# Antibody substitutions at the interface with NdhS

The target is NADH dehydrogenase subunit S (NdhS) from Thermosynechococcus.

Target sequence: MASDLIITILPGMTVKVTNPNDTYYQFQGIVQRVTDGKVAVLFEGGNWDKLVTFQASELEPVVSTPKKKAQAKK

Starting antibody Fv, with heavy (HC) and light (LC) chains each numbered sequentially: VH: QVQLVQSGAEVKKPGASVKVSCKASGYTFTSSLIHWVRQAPGQGLEWMGYIVPVQGETNYHQNFKDRVTMTRDTSISTAYMELSRLRSDDTAVYYCARVDVETDRWNIMDPWGQGTTVTVSS VL: DIVMSQSPSSLSASVGDRVTITCKSSQSVTFKDFGTNELAWYQQKPGKSPKLLIYWADKLESGVPDRFSGSGSGTDFTLTISSLQPEDFATYYCQQVLIYYTFGQGTKLEIK

Computed backbone of the complex, before any changes:
Amino acid sequence: MASDLIITILPGMTVKVTNPNDTYYQFQGIVQRVTDGKVAVLFEGGNWDKLVTFQASELEPVVSTPKKKAQAKK
Amino acid sequence: QVQLVQSGAEVKKPGASVKVSCKASGYTFTSSLIHWVRQAPGQGLEWMGYIVPVQGETNYHQNFKDRVTMTRDTSISTAYMELSRLRSDDTAVYYCARVDVETDRWNIMDPWGQGTTVTVSS
Amino acid sequence: DIVMSQSPSSLSASVGDRVTITCKSSQSVTFKDFGTNELAWYQQKPGKSPKLLIYWADKLESGVPDRFSGSGSGTDFTLTISSLQPEDFATYYCQQVLIYYTFGQGTKLEIK
Repeated sequence: MASDLIITILPGMTVKVTNPNDTYYQFQGIVQRVTDGKVAVLFEGGNWDKLVTFQASELEPVVSTPKKKAQAKK
Repeated sequence: QVQLVQSGAEVKKPGASVKVSCKASGYTFTSSLIHWVRQAPGQGLEWMGYIVPVQGETNYHQNFKDRVTMTRDTSISTAYMELSRLRSDDTAVYYCARVDVETDRWNIMDPWGQGTTVTVSS
Repeated sequence: DIVMSQSPSSLSASVGDRVTITCKSSQSVTFKDFGTNELAWYQQKPGKSPKLLIYWADKLESGVPDRFSGSGSGTDFTLTISSLQPEDFATYYCQQVLIYYTFGQGTKLEIK
């Protein structure tokens, strides 16, 4: 479980905003870029496509198929 | 010596499905994305989607969402793209391309596979 | 999608010519938070897969001759070949990678 607790946020993954003070709290988006601890997330909507940058600590990966998978390396 | 090697040419009838493979070598397969891009004869490049090999998550362009399935088998470092309900305008060369997520050149497609020609004719 | 428009669609040139190809996006592809222009240029020869030339609008890929250069920001980008060589006759594509991945329609460079 130790490797599973170290979940690396990678480009292409779906993430959820976990900072309760953020405008996007609990919204989900797709990681577009990860550099220097900054994570750019794309939020798709009908009349809003928004690319917003977060600190990695403000995000958690969303596993679309909770089939047991914990990420070993990223 | 990073390399992507694709499966051979396919000839299909309208309504069938095709599954193209893309075998990666020379790098850690789970440290990159695999994108799929197609090119109809005499036309430009059209992005279809990608797969995240480490966890299997996919993202498809809206034009393909209802017909494409991208998968991978990490034990043999291979990605797959399956396109169903083929039409004659799906005739194209289908490419896989790597995007390395561990370098600062994120979102850049390099290298590309050699391409797989899919011909759809009745 | 961000639409990418290339100009010209084709051109004829002679060995030794200076060639300029432009690429315009329907919205800015500058990533303000990272200070990068999310645009790449590719070369494709007949029967071959695309080859990366330029990334981040103006960074030359390793192994690409220095006669190739890129410039621009925001919505307007240029690929320049300073002295055209016989091996440069190909089709050139720009690609934005800021919001998903959109290619220009291509510019075919032919020998005159």

Every structure and every judgment of binding here comes from a computed prediction of the interface, and none from measurement.

## The HC loops and the acidic patch facing CDR-L3

The first step is HC p.Glu57Gln in CDR-H2, where the glutamate rests against target Met13 and Thr14 and hydrogen-bonds to the Thr14 side chain and backbone. Predicted affinity is essentially unchanged, and the starting design is retained. Glutamine keeps the bonds to Thr14 and adds one to the target Gly12 backbone, suggesting that the negative charge is dispensable.

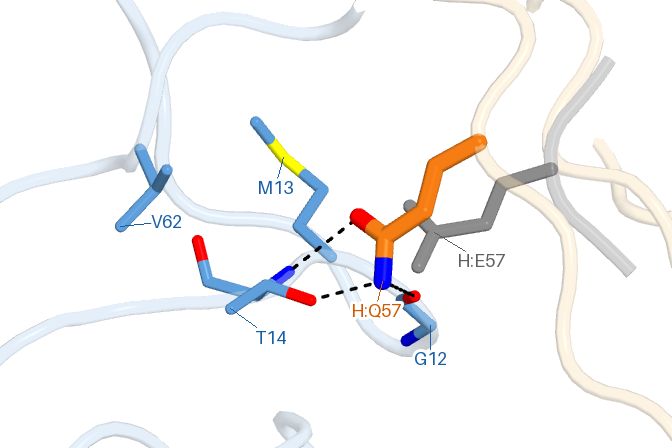
HC p.Glu57Gln, with the old side chain in gray, the new one in orange and target Gly12, Met13, Thr14 and Val62 in blue. Each close-up shows one of several predicted models, with close polar atoms joined by dashes; the text goes by what most predictions agree on, which may be fewer bonds.

The next step combines HC p.Val101Leu + LC p.Tyr100Arg. The CDR-H3 valine touches target Pro11, while the CDR-L3 tyrosine lies against target Leu42 and Glu44 and hydrogen-bonds to the latter. The variant ranks higher and becomes the best design so far. Leucine reaches target Leu10 as well as Pro11, and arginine forms salt bridges with target Glu44 and Asp49. Both added nonpolar contact and complementary charge may help, but this step cannot separate them.

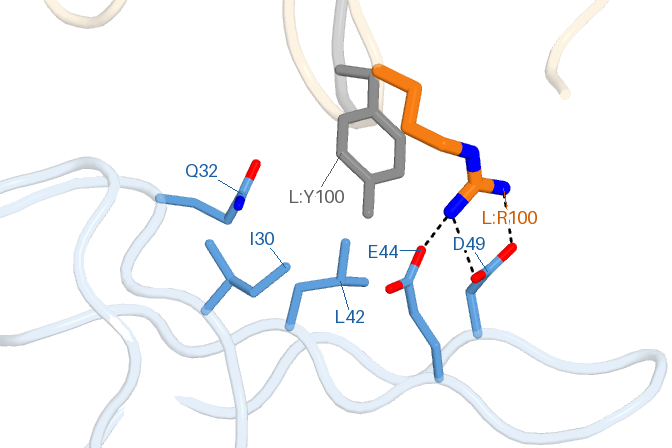
LC p.Tyr100Arg with target Ile30, Gln32, Leu42, Glu44 and Asp49.

In CDR-H1, HC p.Leu33Tyr replaces a leucine that sits against target Pro11. By the model, this variant is less likely to bind, and leucine stays. The tyrosine cannot be placed reliably, so crowding by its larger ring is only a possible explanation.

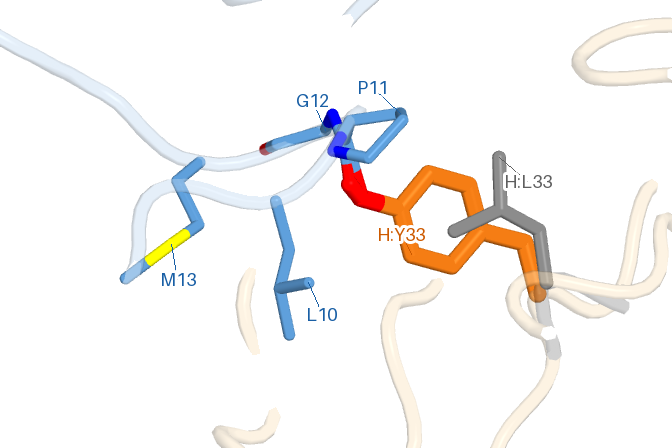
HC p.Leu33Tyr with target Leu10, Pro11, Gly12 and Met13.

HC p.Leu101Ile shifts the branch point of the side chain that meets target Leu10 and Pro11. It ranks level with the best design so far and is not adopted. Isoleucine touches the same residues, so this nonpolar patch appears to accept either shape.

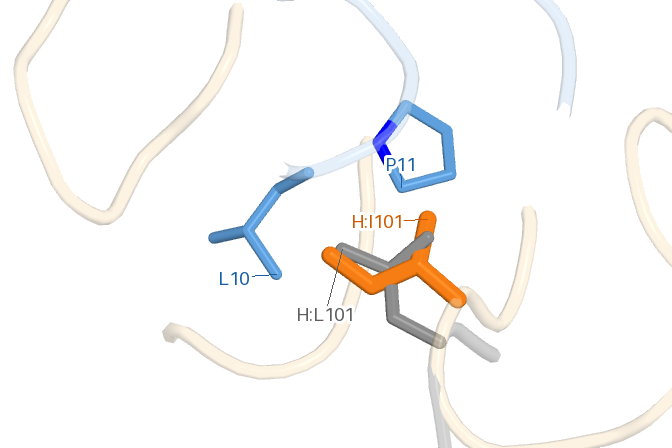
HC p.Leu101Ile beside target Leu10 and Pro11.

LC p.Arg100Asn puts a neutral amide in place of the arginine paired with target Glu44 and Asp49. Predicted affinity is lower, so arginine is kept. Asparagine only grazes Asp49, and the salt bridges are gone. The acidic patch probably favors a side chain with both length and positive charge.

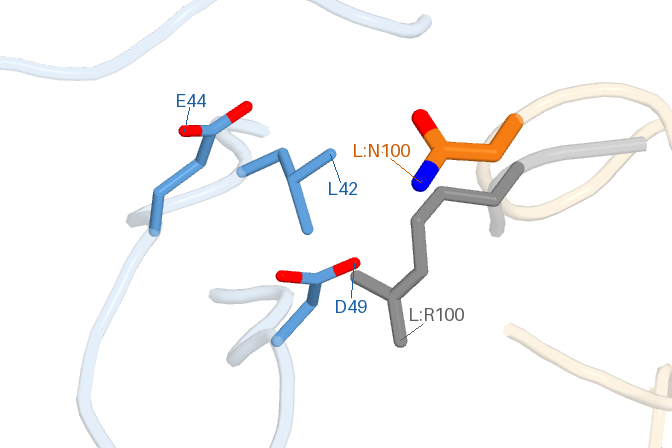
LC p.Arg100Asn with target Leu42, Glu44 and Asp49.

## CDR-H3 and the LC loops on the target strands

HC p.Leu101Lys + LC p.Leu98Lys changes the HC leucine at target Leu10 and Pro11 together with the CDR-L3 leucine at target Leu51. The result is expected to be a weaker binder and is set aside. Neither lysine has a dependable modelled position. Placing charges against nonpolar surfaces may be costly, although either substitution could be responsible.

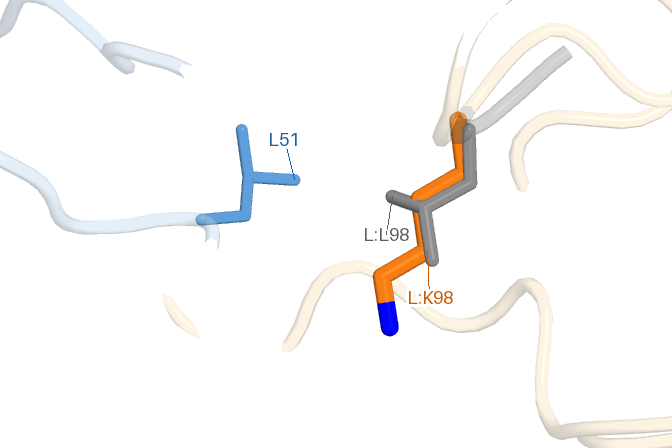
LC p.Leu98Lys beside target Leu51.

LC p.Phe31Tyr adds a hydroxyl to the CDR-L1 ring that lies on target Arg33, Ala40 and Leu51. The ranking hardly moves, and phenylalanine remains. Tyrosine still covers Ala40 and Leu51 and gains a hydrogen bond to target Thr53, but loses the Arg33 contact. The packing that both rings share seems to matter more than the added bond.

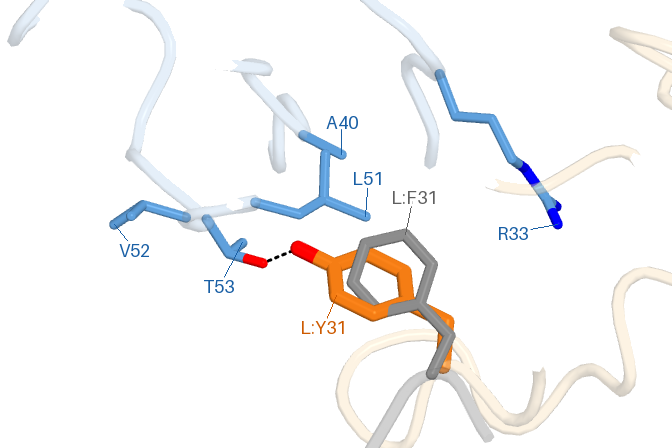
LC p.Phe31Tyr with target Arg33, Ala40, Leu51, Val52 and Thr53.

Two aromatic residues change in HC p.Trp106Tyr + LC p.Phe34Gln. The CDR-H3 tryptophan contacts target Pro11, Gln32 and Arg33, and the CDR-L1 phenylalanine spans target Arg33, Thr35, Lys38 and Ala40. The model finds the variant about as likely to bind as the best design so far, and neither substitution is carried forward.

HC Tyr106 touches target Pro11, Arg33 and Val34 and hydrogen-bonds to the Val34 backbone. LC Gln34 hydrogen-bonds to target Arg33 and Thr35 but packs only against Thr35, and the backbone of LC Asp33 loses its bond to target Lys38. New polar contacts may offset the losses, though the separate effects are unresolved.

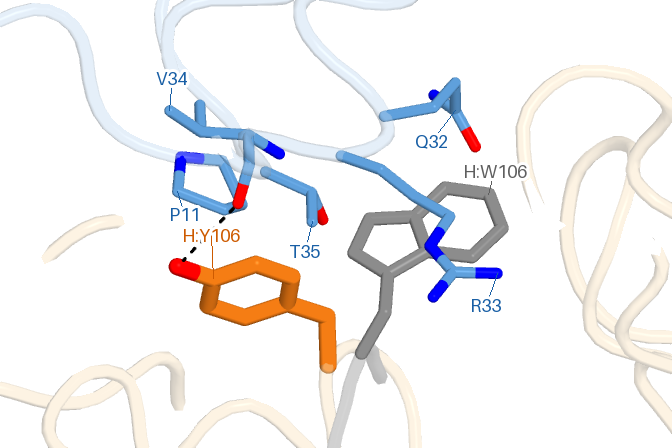
HC p.Trp106Tyr with target Pro11, Gln32, Arg33, Val34 and Thr35.

HC p.Trp106Gln alters only the tryptophan that meets target Pro11, Gln32 and Arg33. Predicted affinity is much higher, making this the best design so far. Glutamine keeps the Pro11 contact and hydrogen-bonds to the backbone of target Val34. A slim, flexible amide plausibly satisfies this strand backbone without the bulk of a ring. Tyrosine also bonds there with no net gain, so either size matters too or the accompanying LC substitution masks its benefit.

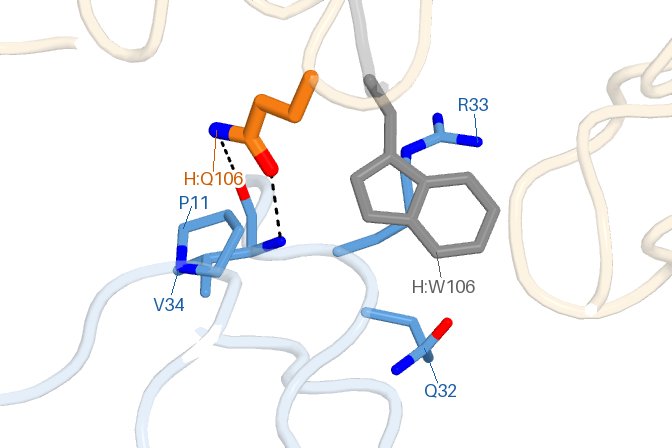
HC p.Trp106Gln with target Pro11, Gln32, Arg33 and Val34.

Nearby in CDR-H3, HC p.Asp104Glu lengthens an acidic side chain that only brushes target Arg33 and Thr35. The variant is expected to bind about equally well, and aspartate is retained. Glutamate makes just a glancing contact with Arg33, consistent with a peripheral position where neither acid contributes much.

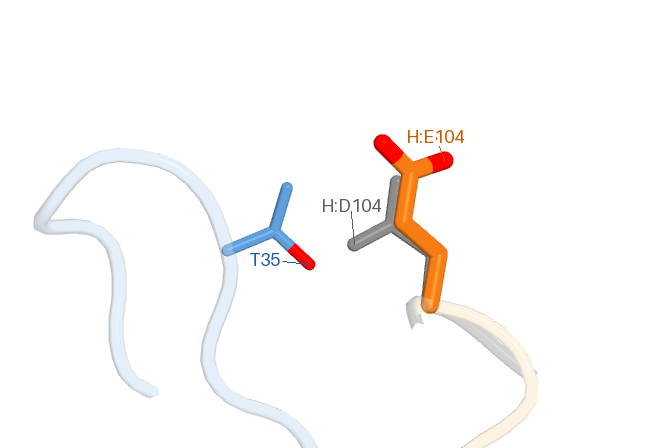
HC p.Asp104Glu near target Thr35.

## CDR-H2 and the surface around target Leu51

HC p.Tyr50Asp + LC p.Leu98Trp replaces the CDR-H2 tyrosine lying over target Gly12 and the leucine touching target Leu51. This pair ranks lower and is dropped. Aspartate makes no lasting contact with the target, whereas tryptophan stays on Leu51. Elsewhere, HC Leu33 gains contact with target Pro11, and HC Asn107 and LC Trp56 with target Arg33. Uncovering Gly12 may outweigh these gains, but a poor fit of the bulky tryptophan cannot be excluded.

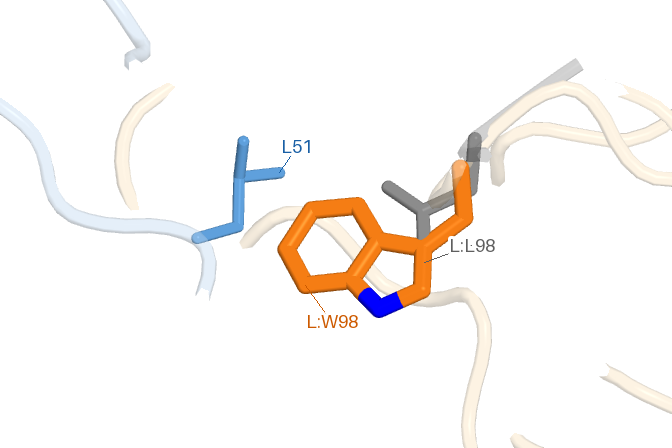
LC p.Leu98Trp beside target Leu51.

LC p.Phe31Lys + LC p.Arg100Leu exchanges the ring on target Ala40 and Leu51 and the arginine bridging to target Glu44 and Asp49. The model expects a far weaker binder, and the best design so far stands. No trustworthy arrangement emerges for either new side chain. Chemistry suggests a mismatch at both sites, with a charge facing a nonpolar patch and a hydrocarbon facing an acidic one, but the share of each is unknown.

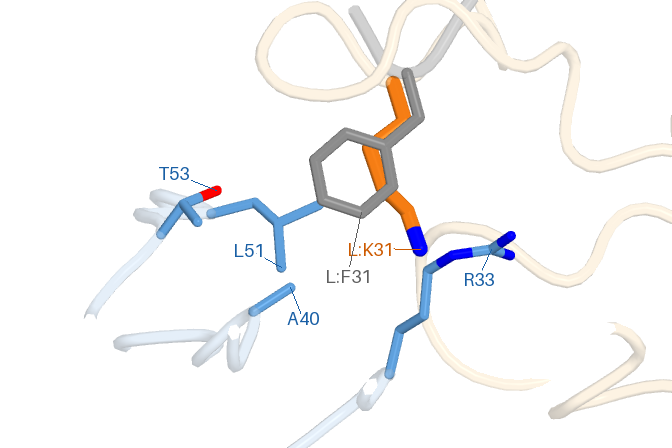
LC p.Phe31Lys with target Arg33, Ala40, Leu51 and Thr53.

HC p.Val52Leu extends a CDR-H2 side chain that contacts target Gly12. The variant is more likely to bind, by the model, and takes over as the best design so far. Leucine settles against target Leu10 and Met13 instead, and HC Leu33 gains contact with target Pro11. The extra reach probably lets it bury nonpolar side chains that valine leaves uncovered.

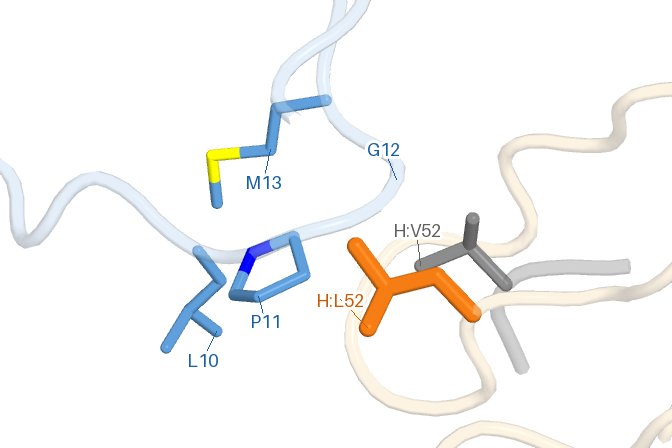
HC p.Val52Leu with target Leu10, Pro11, Gly12 and Met13.

## The target strand from Ile30 to Thr35

In HC p.Asn59Leu + LC p.Phe34Gln, the outgoing CDR-H2 asparagine hydrogen-bonds to the target Gly12 backbone and touches target Ile30. The phenylalanine covers target Arg33, Thr35, Lys38 and Ala40. Predicted affinity is lower, and both original residues are kept.

Leucine retains only the Ile30 contact, and glutamine only Thr35. Hydrogen bonds also disappear between HC Glu57 and target Thr14, the LC Asp33 backbone and target Lys38, and LC Thr36 and target Arg33. New packing of HC Leu52 against target Gly12 and LC Phe31 against target Arg33 apparently fails to compensate. The same LC substitution appears earlier in a neutral pair, so the decline cannot be assigned to it alone.

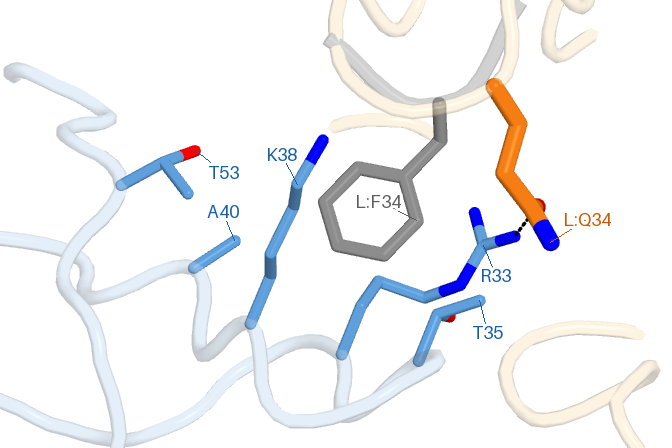
LC p.Phe34Gln with target Arg33, Thr35, Lys38, Ala40 and Thr53.

HC p.Gln106Trp returns tryptophan to the site where glutamine touches target Pro11 and bonds to the target Val34 backbone. The design ranks lower, so glutamine stays. Tryptophan lies against Pro11 and target Arg33, and LC Phe31 also gains contact with Arg33, but the backbone bond is lost. This supports the inference that a slender hydrogen-bonding group suits the site better than added aromatic surface.

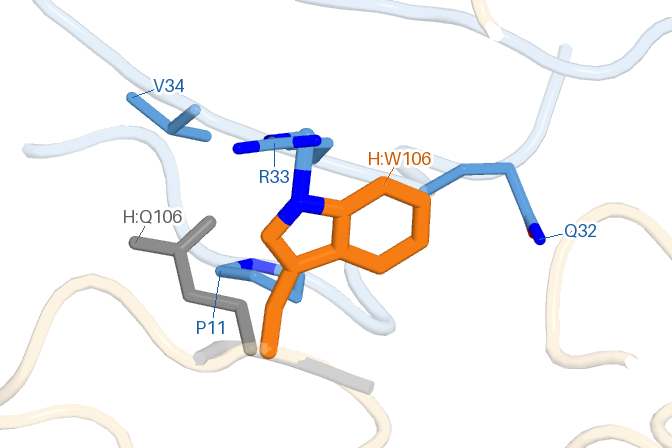
HC p.Gln106Trp with target Pro11, Gln32, Arg33 and Val34.

## The whole interface

The best design overall carries HC p.Val52Leu + HC p.Val101Leu + HC p.Trp106Gln + LC p.Tyr100Arg. It ranks far higher than the starting design, and its interface is predicted with confidence.

Final sequence: VH: QVQLVQSGAEVKKPGASVKVSCKASGYTFTSSLIHWVRQAPGQGLEWMGYILPVQGETNYHQNFKDRVTMTRDTSISTAYMELSRLRSDDTAVYYCARVDLETDRQNIMDPWGQGTTVTVSS VL: DIVMSQSPSSLSASVGDRVTITCKSSQSVTFKDFGTNELAWYQQKPGKSPKLLIYWADKLESGVPDRFSGSGSGTDFTLTISSLQPEDFATYYCQQVLIRYTFGQGTKLEIK

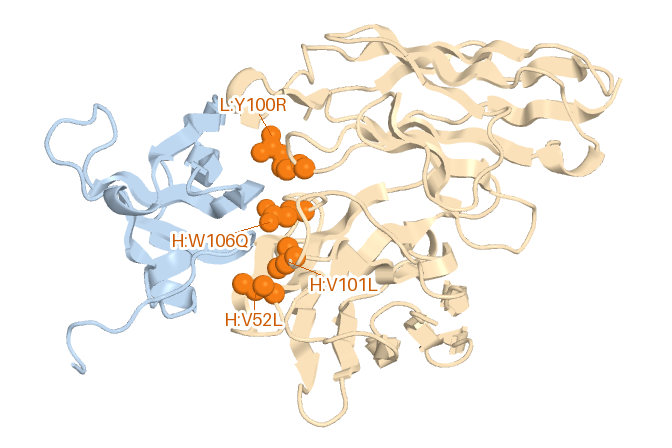
The final complex, with the target in pale blue, the binder in pale orange and the side chains that differ from the start as orange spheres.

The predictions favor nonpolar cover for target Leu10 through Met13: leucine at HC 33 and HC 52, and leucine or isoleucine at HC 101, alongside HC Tyr50. On the target strands, LC Phe31, Phe34, Leu98 and Ile99 cover the surface around Ala40, Leu42 and Leu51, and tyrosine serves about as well at LC 31.

Among polar contacts, the clearest preferences are glutamine at HC 106 for the target Val34 backbone and arginine at LC 100 for target Glu44 and Asp49. HC 57 can meet target Thr14 with either glutamate or glutamine. The favored design also keeps HC Asn59 bonded to target Gly12, and LC Thr36 and Glu38 paired with target Arg33, although none of these is varied alone.

The predictions argue against tyrosine at HC 33, tryptophan at HC 106 and a short neutral side chain at LC 100. With less certainty, because the evidence comes from paired substitutions, they also disfavor putting charged residues on the nonpolar patches.